Side-chain substitutions in a minibinder against CEP104

The target is a Pristionchus protein annotated as a centrosomal protein CEP104 N-terminal domain-containing protein.

Target sequence: MESASERRRPYRIAFASSDEGGLDSSAALQQRDADTGWMSAGKAEQSELILDLGQIINITRISIRAHPICAAKKIQVFGSKSKNHKESRYTYLGELHFQLDLYGDLKLLFLDTRQRYVMLILSKPIDDHQNPNGHVALEFVEICGRPRGDMEDTRSGSSQGDIAPNIPPSPVPQAPSAHSSRSTASATRVGSATTNFCGLCGRRANSGDAFCRGCGECL

Starting minibinder: MFLEMIFKVNGRKFSVIVPMDEEIDLGGYEDLDEEEQRKLRKELQKIAKKYKENMSEEKLEKMKEAVREQAEEEGELKDVEVELVEEPSIPLQ

This is the structural model for those sequences.
């Protein structure tokens, strides 16, 4: 499977109706092992995310994992080829129905559609006593696809990039972006002995944390 | 219309949603009485089962591979087995 035309595609959040997920929800949503990538304000009737792929991509799959507690009951998925996400004619791509799940309910929507923007419309959360503020949250959203310009890969046409990667072996699997000082905000202190999730923001708490990594609330 | 297939890996369920070529007008579903709704649901189940039976092995393997990759990465597992466990369905709202 190495021609690998079908890959994860980076995106940025172009619009969010609210965002209480932390400093960089775009990056967090694109990491499968992140605890919480994006979170709405509480008690919203509806929430909206618009994701910008930066170019038209032939999308083959969208994978969405809901937060284990703050899961929207339903997410409608739309796409647009427009250059401006505010003037869009959005095409309906699918509708996903979630259930509460200890690991976060995961839906894999298979597609074959050319889009630049992906809009997610999230309903109210599923009722749960551990989500009293009524947030909806996503742990990740992955978009896989091929760039628009890979039309007929005739063997000769695209082999110009035969220099695949002058990838200098970067010497460093350094912690990315680690130089922000946010790492000192979370002192290890136990606020509630058995709580696995922050009662204020809904993020999953590590055992032994004294403060929520997302909002700083005492645990 | 969309087909939903449920796969299981080590007790966890993964939902895969796939568009279908068939077009059935589901408008007015809520206007049907309960008997008519049950009949439509039964018909949709038959259509879903037939669509899955006609699905190519290559397409099914792509779905399993996507589920396997996700499960292994999230759970730090190896050699997971991916199993299609429920009758396919066509979701209605």

Every structure and binding effect described here is predicted by computation, not measured.

Step 1 introduces P19→M + M63→F into the binder and is predicted to be neutral. Position 19, in the second strand, only grazes target F110 as either proline or methionine. Position 63, in the second helix, rests against F110 before and after, so one hydrophobic contact replaces another. The starting design remains the running best.

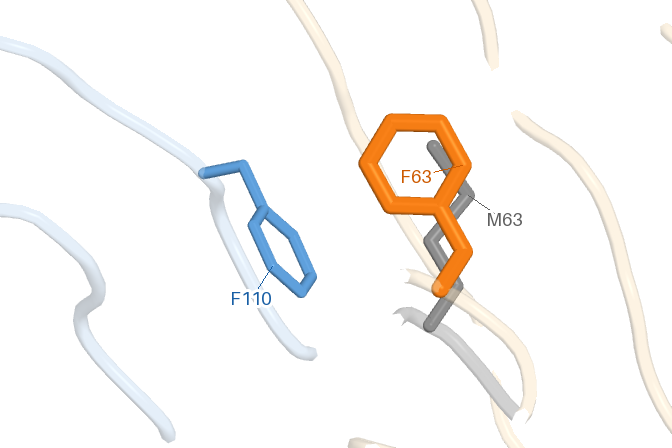
M63→F beside target F110, with the old side chain gray, the new one orange and the target blue. Throughout, dashed lines are the polar contacts of just the one model drawn; some don't hold up in repeat predictions, and the text doesn't count them.

Step 2, F14→Y + P19→M + Q70→H + Q93→N, gives a better predicted binder. On the second helix, H70 gives up glutamine's hydrogen bond to target R32 but forms one to S63, and adds L108 and F140 to its contacts with R32 and L106. A flat ring with polar nitrogens plausibly suits this mixed surface, although its contribution is not isolated. Y14 still lies against target L106, while M19 and the terminal N93 make only faint contacts. All four substitutions are carried forward.

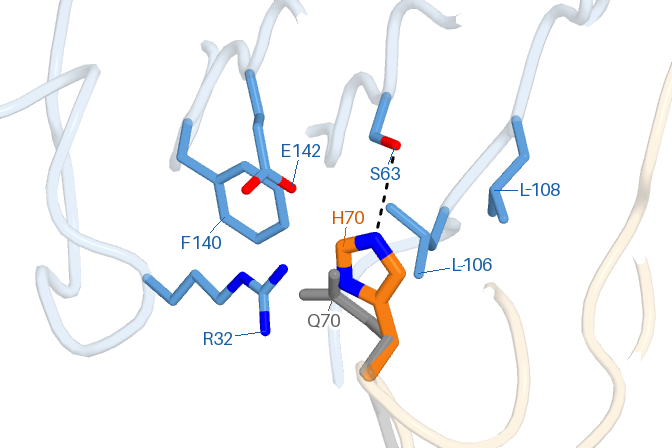
Q70→H among target R32, S63, L106, L108 and F140.

Step 3, E4→K + A66→S, brings a large predicted loss, and the complex can no longer be modelled reliably. In the running best, E4 on the first strand forms a salt bridge with target K107, and the helical A66 sits against R61 and F110. Lysine could repel K107, and serine may put a hydroxyl in an unsuitable place. Both are discarded.

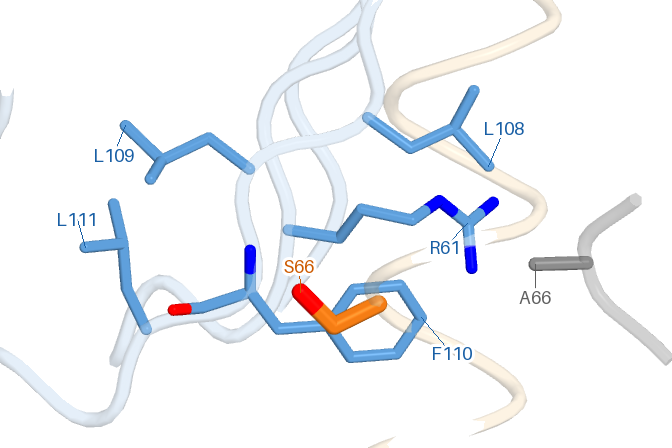
A66→S, laid onto the earlier design's pose, near target R61 and F110.

In step 4, R12→M + S15→Y + I17→M + E73→Q, the predicted effect is strongly negative, again with no dependable binding position. Binder S15 and I17 had paired their backbones with the target strand at L108 and F110, while R12 had touched target Y103 and E73 had formed a salt bridge with R32. Three changes along the pairing strand may disturb its fit, but the cause cannot be assigned. None is kept.

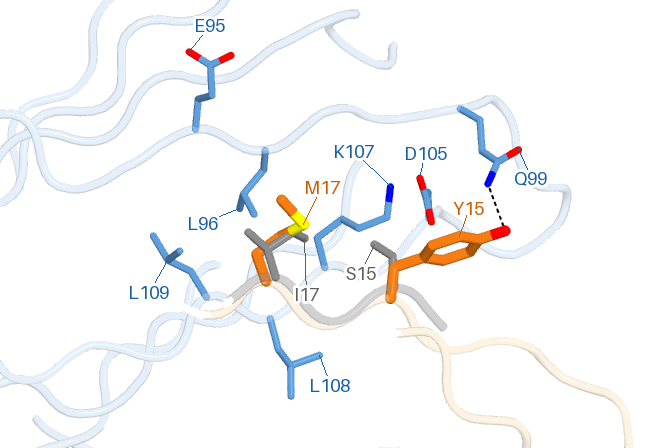
I17→M and S15→Y with target L96, K107, L108 and L109.

With E74→D + N93→F in step 5, the modelled interface improves. The shorter helical acid preserves the salt bridge to target R65. At the binder's tail, F93 settles against target H97, which asparagine only brushed. Contact between the two rings is a plausible source of the gain, though the substitutions are tested together. This becomes the running best.

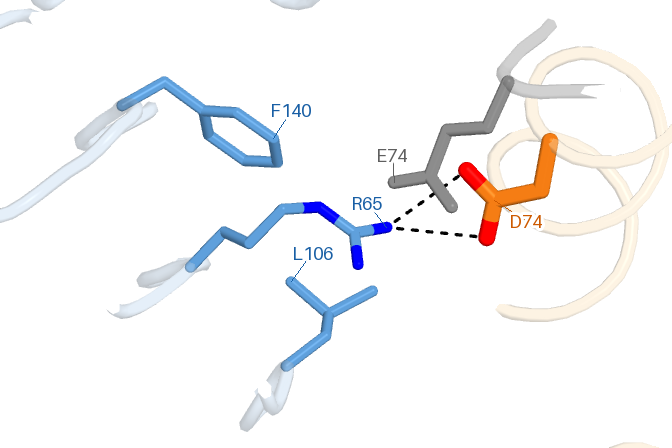
E74→D near target R65, L106 and F140.

Step 6, V16→Y + F93→Y, is predicted to be severely deleterious and yields no trustworthy complex. V16, in the middle of the pairing strand, had nestled against target L108 and F110, where a bulky tyrosine may not fit. The change at 93 adds only a hydroxyl to the ring that met target H97. The pair is rejected.

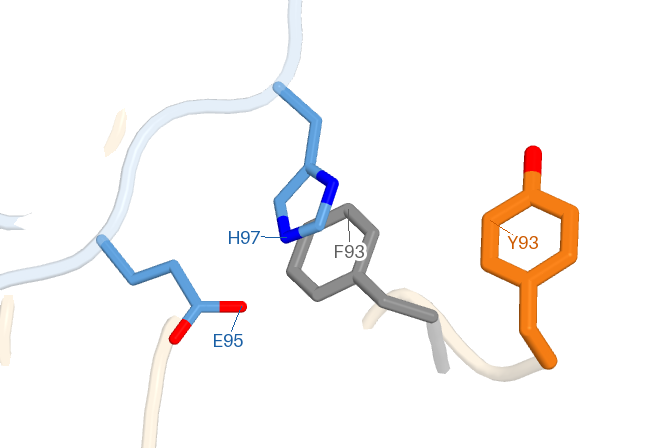
F93→Y, laid onto the earlier design's pose, beside target E95 and H97.

Step 7, S15→Q + K62→N, produces a much poorer predicted binder. Q15 retains the backbone pairing with target L108 and adds a hydrogen bond to K107. On the helix, N62 removes a positive charge near target R146 and only skims F110. Binder V16 loses contact with target L108, but the mostly favorable-looking changes do not explain so large a loss. Neither is retained.

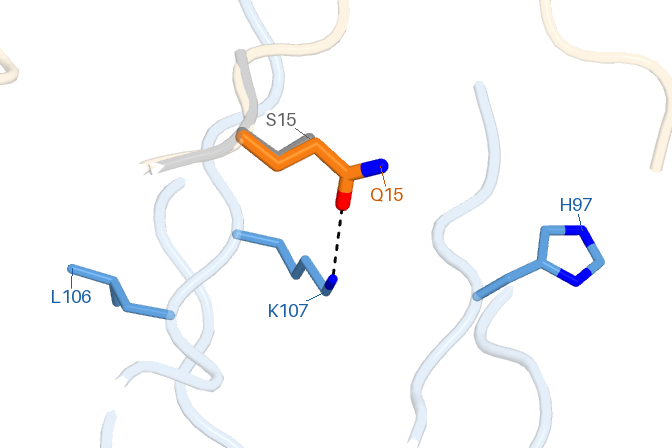
S15→Q with target H97, L106 and K107.

Step 8, M63→G + E73→Q, leaves predicted binding essentially unchanged. Glycine gives up most of the contact with target F110, and Q73 replaces the salt bridge to target R32 with a hydrogen bond. Neither the large side chain nor the negative charge appears essential here, although new contacts from binder F2 and I17 may compensate. The running best stands.

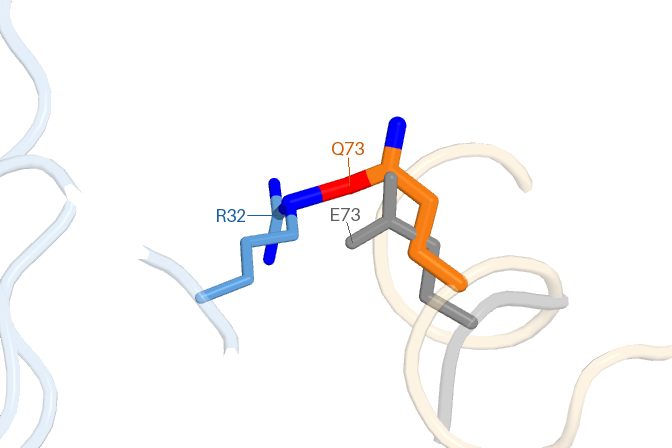
E73→Q beside target R32.

Step 9, M20→I + M63→F + E73→A, is a predicted gain. Strand position 20 has no persistent target contact in either form, and F63 takes methionine's place against target F110. A73 still touches target R32 but cannot form a salt bridge, and binder H70 loses its contact with that arginine. Alanine may help by favoring the helix, since the contacts offer no clear explanation. All three are carried forward.

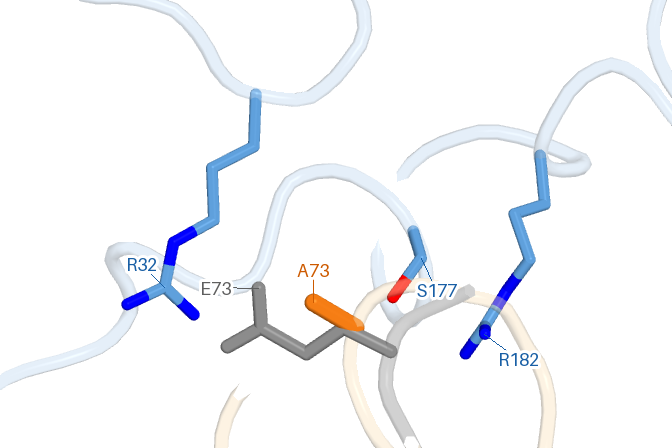
E73→A near target R32, with the old binder laid onto the new pose.

For S15→F + M19→I in step 10, the predicted effect is negligible. The binder shifts, with F15 lying against target D105 and K107 and backbone hydrogen bonds reaching both L106 and L108. I19 remains peripheral, and binder F2 loses target L93. Position 15 can evidently hold a ring, but without net benefit here, and the pair is left behind.

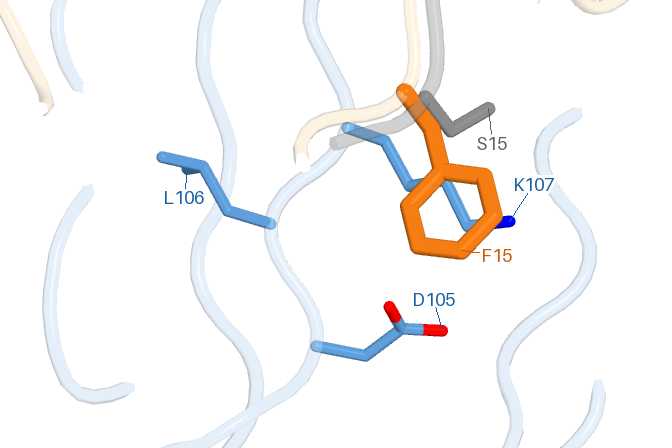
S15→F with target D105, L106 and K107.

Step 11, E4→L + E72→Q + F93→Y, is predicted to be neutral. L4 abandons the salt bridge to target K107, which gains a hydrogen bond from binder S15. Helical position 72 stays clear of the target, and Y93 leans on target H97. Tolerance of this tyrosine points to V16→Y as the likelier problem in step 6. The running best is unchanged.

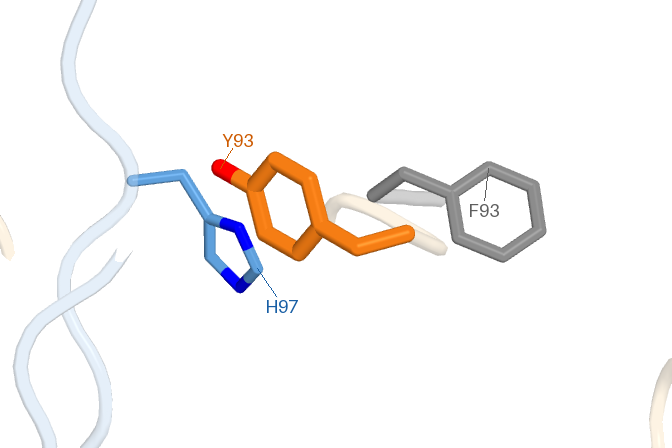
F93→Y beside target H97.

In step 12, F63→V + H70→Q, the modelled interface deteriorates sharply. V63 still meets target F110, but Q70 retains only L106, losing the hydrogen bond to S63 and the contacts with L108 and F140. Because even glycine was tolerated at 63, removal of the histidine is the more likely cause, though valine is also a poor helix former. Both are rejected.

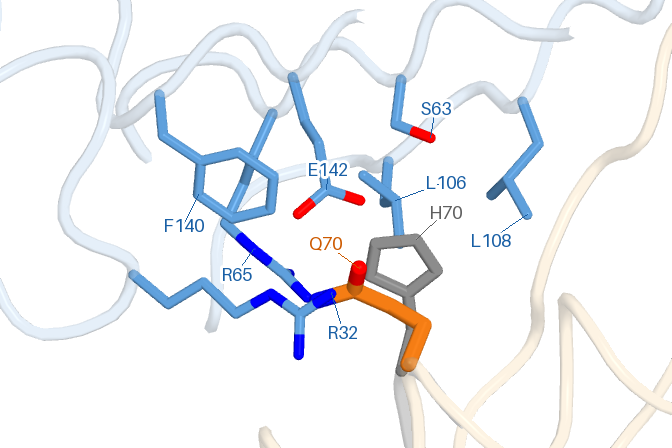
H70→Q among target S63, L106, L108 and F140.

Step 13, I17→V + D74→E, makes little predicted difference. Valine no longer reaches target K107 but preserves the hydrophobic contacts with L96 and L109 and the backbone pairing. E74 pairs with target R65 as aspartate did, suggesting that either acid serves and that F93 mattered more in step 5. Neither change is adopted.

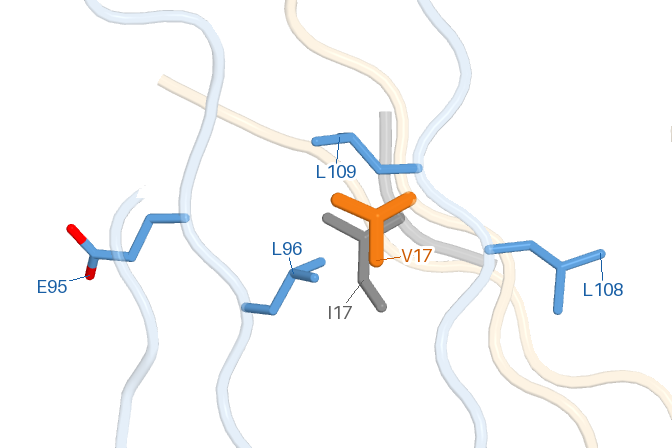
I17→V near target L96, L108 and L109, with the old binder laid onto the new pose.

Step 14, F2→P + I17→V, is predicted to be beneficial. In the first strand, F2 had covered target Y92, L93 and G94, whereas P2 touches E95. Binder M19 now lies against target Y92, G94 and L109, while V17 behaves as in step 13. Since valine brought no gain there, removing the phenylalanine may be what helps, by making room for the flexible methionine. This is the new running best.

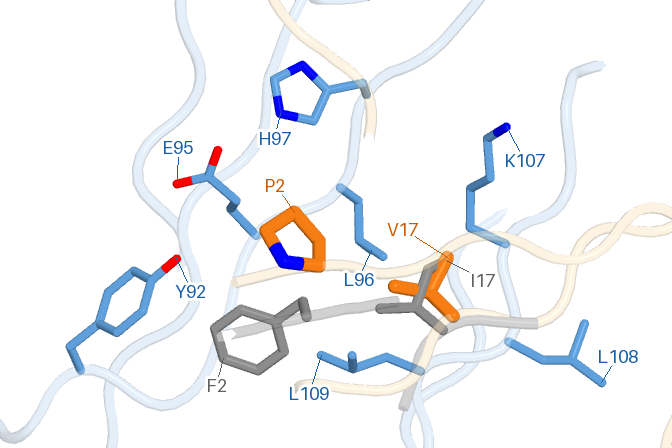
I17→V and F2→P with target Y92, E95, L96 and L109.

Step 15, V16→F + V17→I + A66→V, causes a large predicted loss. F16 touches target L108 as well as F110, I17 regains K107, and V66 stays against R61 and F110. Elsewhere, binder H70 loses its hydrogen bond to target S63, R12 leaves Y103, and E4 approaches the like-charged D105. Isoleucine was acceptable earlier, so added bulk at 16 or 66 probably distorts the fit. The set is discarded.

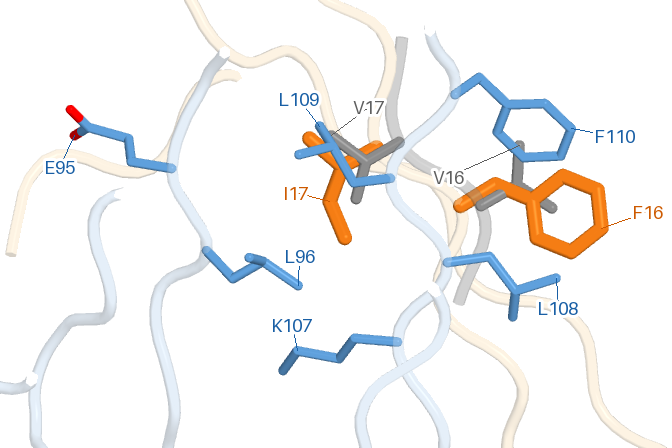
V17→I and V16→F near target L96, L108, L109 and F110, with the old binder laid onto the new pose.

Step 16, K62→Y + A66→M + D74→Y + P91→I, is a far poorer predicted binder. The tyrosines replace salt bridges to target E6 and R65 with hydrogen bonds. M66 keeps alanine's partners, and I91 in the tail still touches target H97, but binder F93 loses K74 and H97, and H70 loses a hydrogen bond to R32. Lost charge pairing and crowding at 66 could both contribute. None is kept.

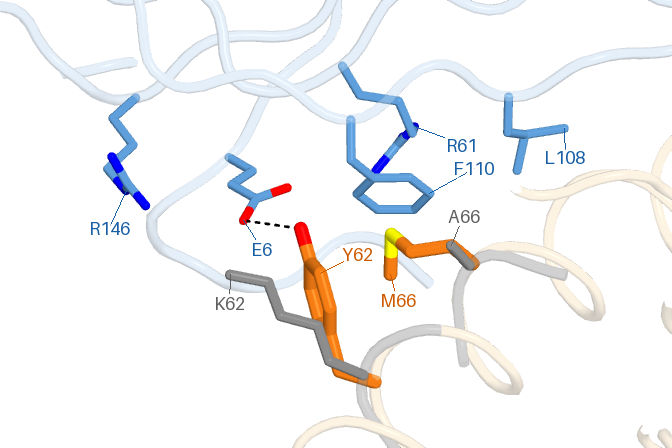
A66→M and K62→Y with target E6, R61 and F110.

The best design overall comes from step 14. It is a far better predicted binder than the start, and its interface is modelled with confidence.

Final minibinder: MPLEMIFKVNGRKYSVVVMIDEEIDLGGYEDLDEEEQRKLRKELQKIAKKYKENMSEEKLEKFKEAVREHAEADGELKDVEVELVEEPSIPLF

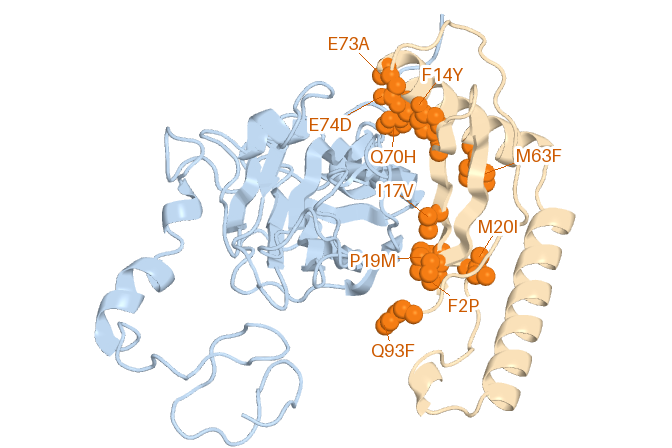
The final complex, with the target pale blue, the binder pale orange and side chains that differ from the start as orange spheres.

The predictions favor a binder strand that pairs through positions 15 and 17 with target L106, L108 and F110. They favor valine at 16, valine or isoleucine at 17, and methionine at 19 over target Y92, G94 and L109, with proline at 2 apparently leaving it room. On the helix, they favor histidine at 70 for target S63, L108 and F140, alanine at 66, lysine at 62 for target E6, and an acid at 74 for target R65. An aromatic residue at 93 suits target H97. Positions 63 and 73 are more permissive, with phenylalanine and alanine in the best design.

The changes to avoid, each seen only in combination, are aromatic residues at 16, replacement of A66, K62 or H70, tyrosine at 74, and a positive charge at 4 facing target K107.